Client: A helical tyrosine, surrounded by hydrophobic side chains, marks this site on a type 11 methyltransferase from the Parcubacteria group.

The target: MKSIGPSQYRIFRKLYKNAAKEMCKDCADFVLPNSKILDFGCGSGTVGKEFEIFFNGEILGVDVIDNRIEDMKFIKYNGEDLSFLESNYFDITLINFVLHHCKNPKELLKEIRRVSKGTIILYENLPEGPLSKIMCFLHGVSFAKLFQKNKETGKFFTKKEWEDIFKELGLEVIHSKKVSAWFNPMKEHLFILKKGV

My starting minibinder: GIARLYALLIEIVFDFTDNADKFFEREAENGNPDGNDAAFLEFLRENFDAADRTLRRKGVSEKDRKILLFLLFWHAPKTLTRQ

The predicted pose of the binder on its target:
């Protein structure tokens, strides 16, 4: 089955490939070579593919729609749970700007915790400050209209709200870093999480 | 003021979103669910031009138009490609 919308992914591919290289550099101290990596909400696969190359890893992409423009292993799922994936399997679980589009982000993060052996890499937009709040809001509403037939608005959590969620789920923040450039109106943040004992 | 800039931003983003929705629907109806690169690039150019024309018609200064179009330029790739 061909993925829908490959033109927009192809047109913006170089932009996201360059961003993915920076993401790999930011994560380099926390990812071992030859890791099994889940790319949850993989989209076009451009970010996951860069992680696979950079870390000499083994990537599996998971998404509700197959929009891949990269050659990578993939499972299409129904958006509800990850019961088709084995517990404690992935060395690294990558979640790149995905959870703010999900109906039940906390429940999905709980499933991500289950399938992870220990390290979760989470990128999110933090709606902190007036411009960032409006840009996040517009992104969520527009995305829901374009790609989520039920027109659900995205759920953007603050840094404190994410930290509360991590604590509730037994996820320790081992690295926390703002990764957006000063001119980026949508603040981007990296959390590297470890499964608690 | 700043309130007007936010109102204009919302307007051009929603106009862009409506037009993107129509563009994707038309491509799917024409048997091109993955789209055509040239058609998508033309869609982008036409709709950024349309946003600029809307702002000009409303008497928005060149400085403010540059700010608003920059924000739209930032919004579009992230929203259209789920980044």
């Amino acid at each position: 089955m061909k993925s829908i919308g490959p033109s927009q992914y192809r047109i913006f591919r170089k932009l996201y490939k360059n961003a993915a290289k920076e993401m790999c550099k930011d994560c380099a101290d926390f990812v071992l070579p030859n890791s099994k990596i889940l790319d949850f909400g993989c989209g076009s696969g451009t970010v996951g593919k860069e992680f696979e190359i950079f870390f000499n890893g083994e990537i599996l992409g998971v998404d509700v729609i197959d929009n891949r423009i990269e050659d990578m292993k993939f499972i299409k799922y129904n958006g509800e749970d990850l019961s088709f994936l084995e517990s404690n399997y992935f060395d690294i679980t990558l979640i790149n700007f995905v959870l703010h589009h999900c109906k039940n982000p906390k429940e999905l993060l709980k499933e991500i915790r289950r399938v992870s052996k220990g390290t979760i890499i989470l990128y999110e937009n933090l709606p902190e400050g007036p411009l960032s709040k409006i840009m996040c809001f517009l992104h969520g509403v527009s995305f829901a209209k374009l790609f989520q037939k039920n027109k659900e608005t995205g759920k953007f959590f603050t840094k404190k709200e994410w930290e509360d969620i991590f604590k509730e789920l037994g996820l320790e923040v081992i690295h926390s870093k703002k990764v957006s450039a000063w001119f980026n109106p949508m603040k981007e943040h990296l959390f590297i999480l470890k499964k608690g004992v | 003021g700043i309130a007007r800039l936010y109102a204009l931003l919302i307007e051009i983003v929603f106009d862009f979103t409506d037009n993107a929705d129509k563009f994707f629907e038309r491509e799917a109806e024409n048997g091109n669910p993955d789209g055509n690169d040239a058609a998508f690039l033309e869609f982008l150019r036409e709709n950024f031009d349309a946003a600029d024309r809307t702002l000009r018609r409303k008497g928005v200064s060149e400085k403010d138009r540059k700010i608003l179009l920059f924000l739209l330029f930032w919004h579009a790739p992230k929203t259209l490609t789920r980044q």

Consultant: All structures and binding verdicts here come from computation, not measurement.

Client: Binder Leu71 touches the target's Leu131, Met135 and Pro185. Binder Thr81 touches Gln8, Tyr9, Phe12 and that tyrosine, Tyr16, with which it hydrogen-bonds. Do Leu71 to Phe and Thr81 to Ile strengthen or weaken the complex?

Consultant: They weaken it greatly, in the prediction. Phe71 loses Met135; Ile81 loses Gln8 and the hydrogen bond. Isoleucine may fit poorly, but this step cannot separate the mutations. The start remains the working design.

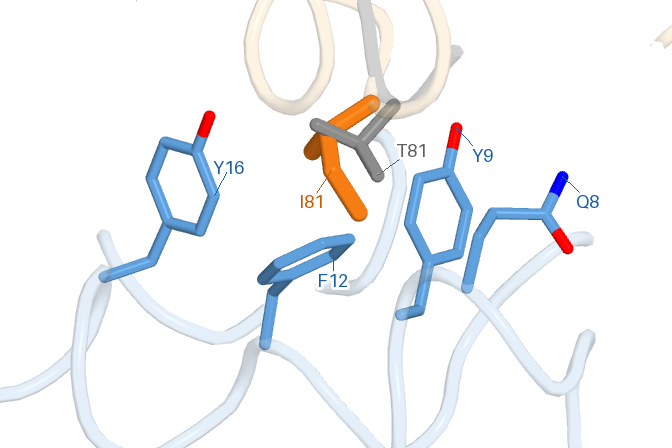
Thr81 to Ile near Gln8, Tyr9, Phe12 and Tyr16, with the old side chain gray, the new orange and target residues blue. These views use one predicted model apiece and draw its polar contacts as dashes; the discussion ignores those that don't recur across predictions.

Client: Phe24, in the binder's first helix, rests against target Gln8. Would Phe24 to Tyr help or hurt?

Consultant: Neither, the prediction says, so phenylalanine stays. The hydroxyl bonds to Gln8, perhaps merely replacing bonds to water.

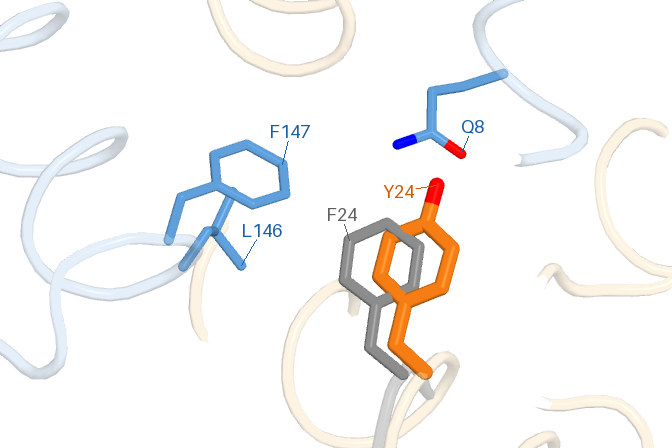
Phe24 to Tyr near target Gln8, Leu146 and Phe147.

Client: The binder's loop residue Asn36 grazes target Ser7. Its Lys78 touches Met186, pairs with Glu188 and makes a backbone bond to Tyr16. What is the impact of Asn36 to Leu with Lys78 to Ser?

Consultant: Strongly negative, by prediction. Leu36 settles against Ser7, while Ser78 trades lysine's contacts for a backbone bond to His139. Binder Asp37 also loses its salt bridge to Arg10. Either mutation could be responsible.

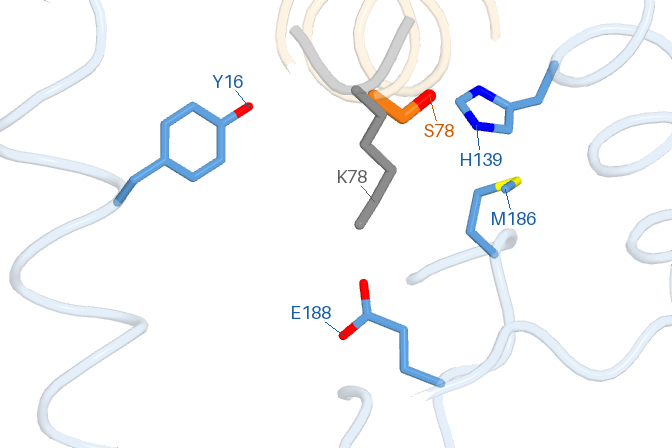
Lys78 to Ser near target Tyr16, His139, Met186 and Glu188.

Client: Binder Tyr6 lies against target Ile134. Will Tyr6 to Asp with Lys78 to Arg bind worse?

Consultant: Yes, far worse in the model. Arg78 keeps only the Glu188 bridge, and Asp6 puts a charge against hydrophobic Ile134. Both are plausible costs.

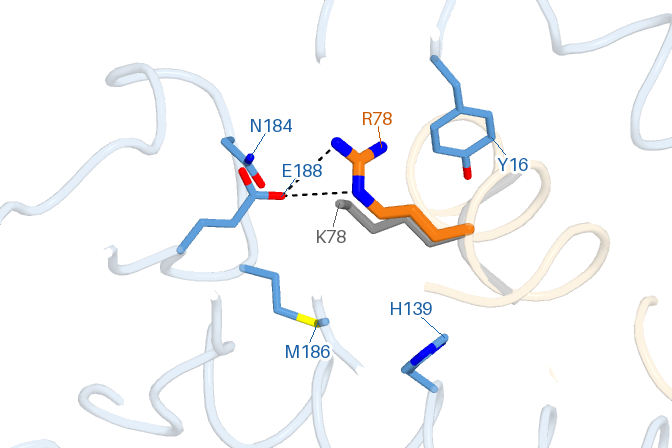
Lys78 to Arg near target Tyr16, His139, Asn184, Met186 and Glu188.

Client: Binder Ala20 just brushes target Leu146. Say we engineer Ala20 to Ile: gain, loss or no change?

Consultant: A large predicted loss. Isoleucine reaches Leu146, but binder Asp21 loses that contact, and Phe40 loses target Phe12. The branched side chain may disturb how the helices sit.

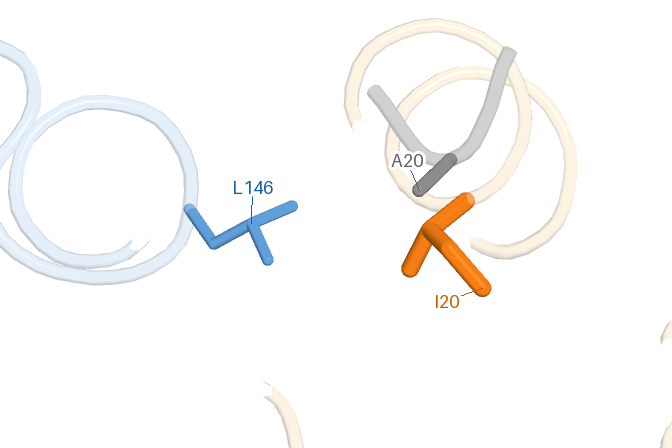
Ala20 to Ile beside target Leu146.

Client: Pro33, in a binder loop, has no lasting target contact. Would Pro33 to Glu bind weaker or stronger?

Consultant: Roughly equal, by prediction, so proline stays. Glutamate skims target Gly5 and Pro6. Binder Asp21 gains a salt bridge to Lys2 while Asp34 loses its backbone bond to Ser7, possibly an even trade.

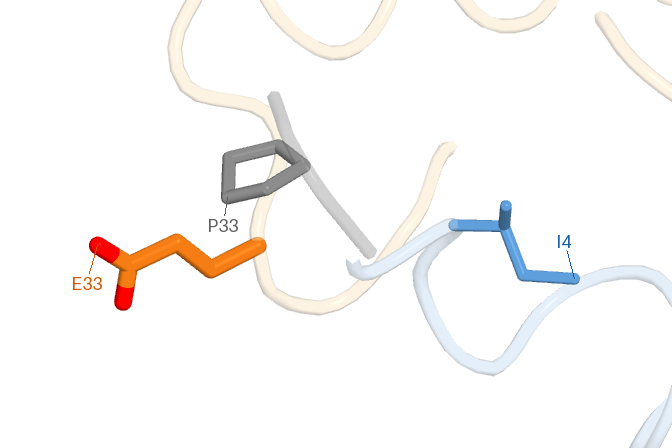
Pro33 to Glu near target Ile4.

Client: Binder Phe70 lightly touches target Phe183 and Pro185; binder Arg82 pairs with Asp63 and touches Phe143. Do Phe70 to Lys and Arg82 to Lys strengthen or weaken things?

Consultant: The predicted complex is much weaker, and its placement too uncertain to read contacts. Charge near a hydrophobic patch might hurt, as might losing arginine's reach.

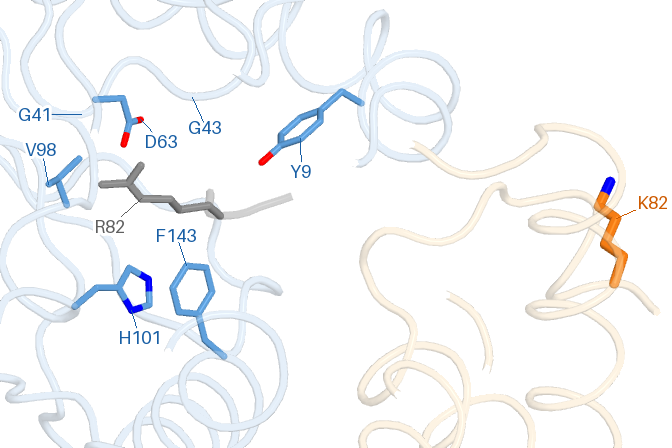
Arg82 to Lys, laid onto the earlier pose, near target Tyr9, Asp63 and Phe143.

Client: His75, in the binder's third helix, touches target Leu138. Would His75 to Phe help or hurt?

Consultant: It is predicted to help, and joins the working design. Phenylalanine contacts Leu138, His139 and Ser142; its larger, nonpolar ring probably covers this helix face better.

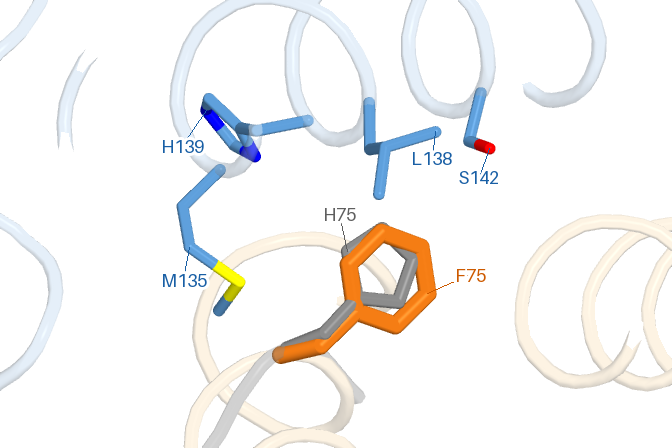
His75 to Phe near target Met135, Leu138, His139 and Ser142.

Client: Binder Asp21 leans on target Leu146. How would you describe the impact of Asp21 to Glu?

Consultant: Negligible, as modelled, so we keep aspartate. Glutamate exchanges Leu146 for a salt bridge with Lys145, which may be worth little in competition with water.

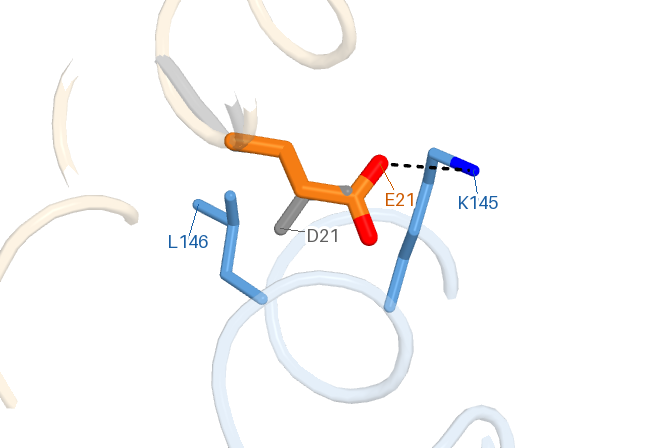
Asp21 to Glu near target Lys145 and Leu146.

Client: The binder's terminal Gln83 only skirts target residues such as Tyr16, Asn96 and Phe97. Is Gln83 to Lys going to bind worse?

Consultant: No, about equally in the prediction, and glutamine stays. Lysine touches Phe97 and bonds to Asn96's backbone, while its own backbone bonds to His100 and His101's fellow histidine, His139. The contacts don't explain why nothing is gained.

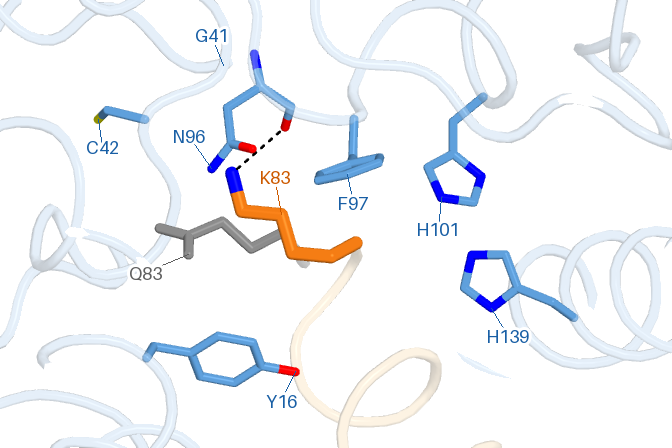
Gln83 to Lys near target Tyr16, Asn96, Phe97 and His139.

Client: Binder Pro77 touches target Phe12 and Leu15, with a backbone bond to Tyr16. Leu71 still meets Leu131, Met135 and Pro185. Pro77 to Val with Leu71 to Phe: gain, loss or no change?

Consultant: A predicted gain, and both enter the working design. Val77 nestles against Phe12, Leu15 and Tyr16, Phe71 again loses Met135, and binder residues 34, 36 and 37 gain backbone bonds to Ser7. Valine may suit the helix and its hydrophobic surroundings better, though neither mutation is isolated. Phe71's presence here shifts suspicion for the first step toward Ile81.

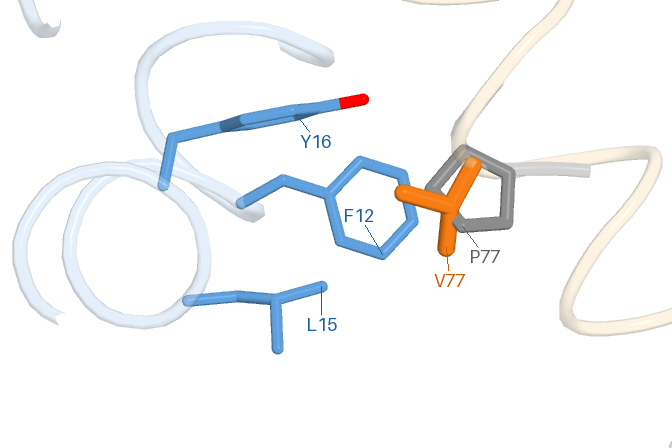
Pro77 to Val near target Phe12, Leu15 and Tyr16.

Client: Binder Thr81 now bonds to target Tyr9 and Tyr16. Gln83 touches Tyr16 and Phe97, its backbone bonding to His100 and His101. Would Thr81 to Val with Gln83 to Met bind weaker or stronger?

Consultant: Probably neither, the model suggests, so neither is kept. Val81 retains threonine's neighbours, with a backbone bond to Tyr16; Met83 touches Tyr16 and Val47. Size may matter more than the hydroxyl at position 81.

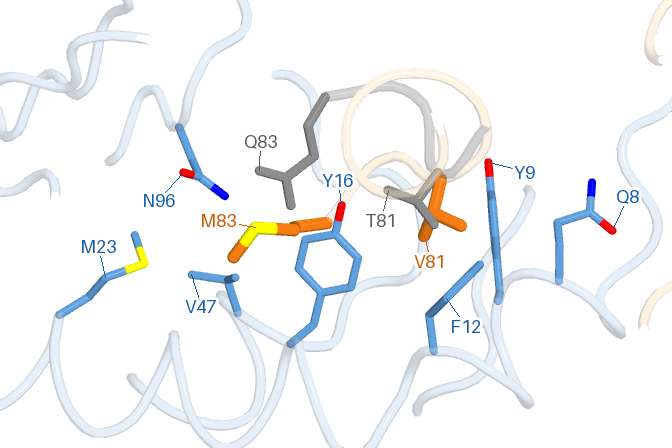
Thr81 to Val and Gln83 to Met, with the old binder laid onto the new pose, near target Tyr9, Phe12, Tyr16 and Val47.

Client: Binder Phe14 touches target Leu138. Binder Trp74 spans the Phe183 to Met186 loop, bonding to Asn184. Do Phe14 to Leu and Trp74 to Leu strengthen or weaken the complex?

Consultant: Neither, by prediction, and the working design stands. Leu14 still reaches Leu138, but Leu74 touches only Asn184. The contacts leave that tolerance unexplained.

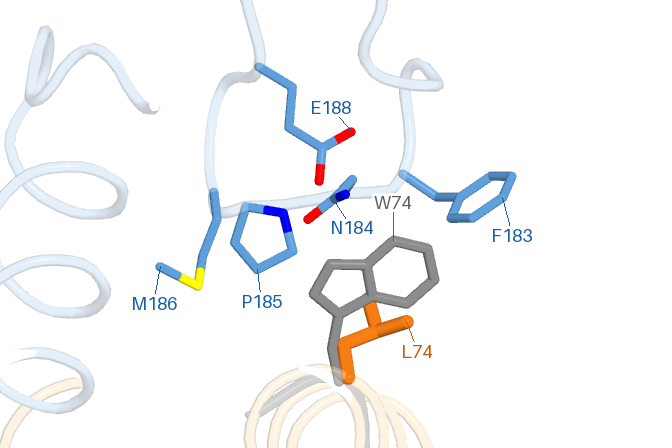
Trp74 to Leu near target Phe183, Asn184, Pro185 and Met186.

Client: Binder Phe70 now rests on target Phe183, and Gln83 is as before. Would Phe70 to Met with Gln83 to Tyr help or hurt?

Consultant: Neither, really, in the model, so we leave both out. Met70 grazes Phe183, and Tyr83 brushes Val47, Asn96 and Phe97. The original contacts may contribute little.

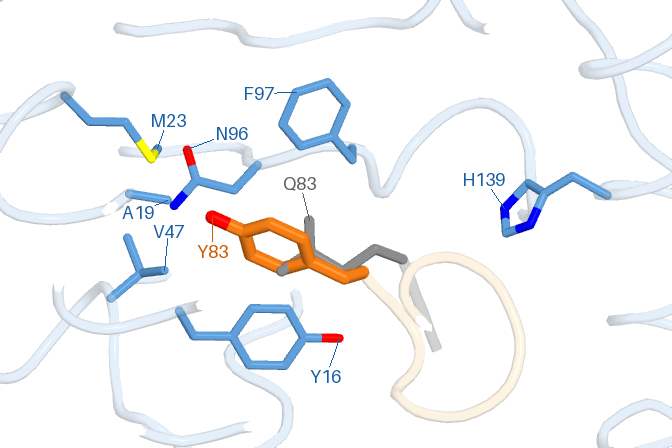
Gln83 to Tyr near target Tyr16, Val47, Asn96 and Phe97.

Client: Binder Thr17 bonds to target Ser142 and touches Leu146. Lys78 now bonds to Asn125 and touches His139 and Met186. What is the impact of Thr17 to Val with Lys78 to Ala?

Consultant: Predicted to be negligible, so neither is adopted. Val17 keeps both neighbours and Ala78 keeps Met186, without the hydrogen bonds. Lysine seems dispensable here, so the earlier losses may owe more to Leu36 and Asp6, though the background differs.

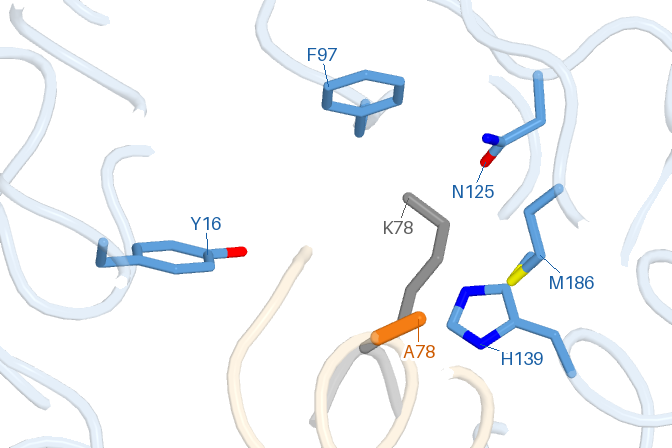
Lys78 to Ala near target Asn125, His139 and Met186.

Client: Which design comes out best?

Consultant: The one carrying Leu71 to Phe, His75 to Phe and Pro77 to Val. Its interface is confidently modelled, and it is predicted to bind far better than the start.

Its sequence: GIARLYALLIEIVFDFTDNADKFFEREAENGNPDGNDAAFLEFLRENFDAADRTLRRKGVSEKDRKILLFFLFWFAVKTLTRQ

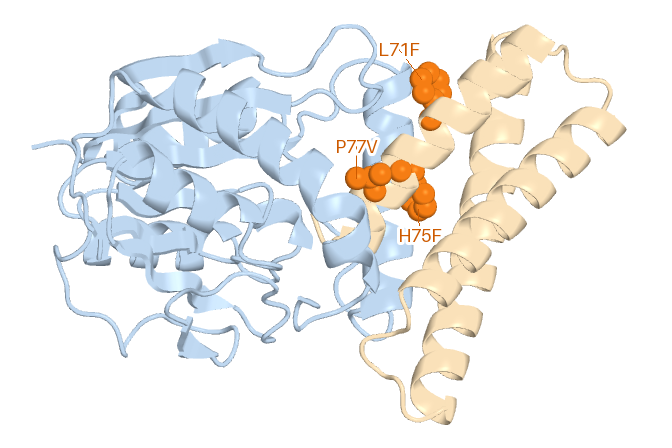
The final complex, target pale blue and binder pale orange, with side chains changed from the start as orange spheres.

Client: What does this target want from a binder?

Consultant: The predictions favor hydrophobic coverage from the binder's third helix: Phe75 against target Leu138, His139 and Ser142, and, as a pair, Val77 against Phe12, Leu15 and Tyr16 with Phe71 against Leu131 and Pro185. Position 81 seems to need something compact, threonine or valine, beside Tyr16.

Binder Tyr6, Ile10, Val13 and Phe14 line the target's Ile134 and Leu138 face, while Phe40 and Leu41 cover Ile11, although none was tested alone. Position 83 tolerates varied side chains, and extra polar bonds from 21 or 24 bring no predicted benefit.

The predictions argue against isoleucine at 20 and, less certainly because they came in pairs, against Ile81, Leu36, charge at 6 or 70, and lysine at 82.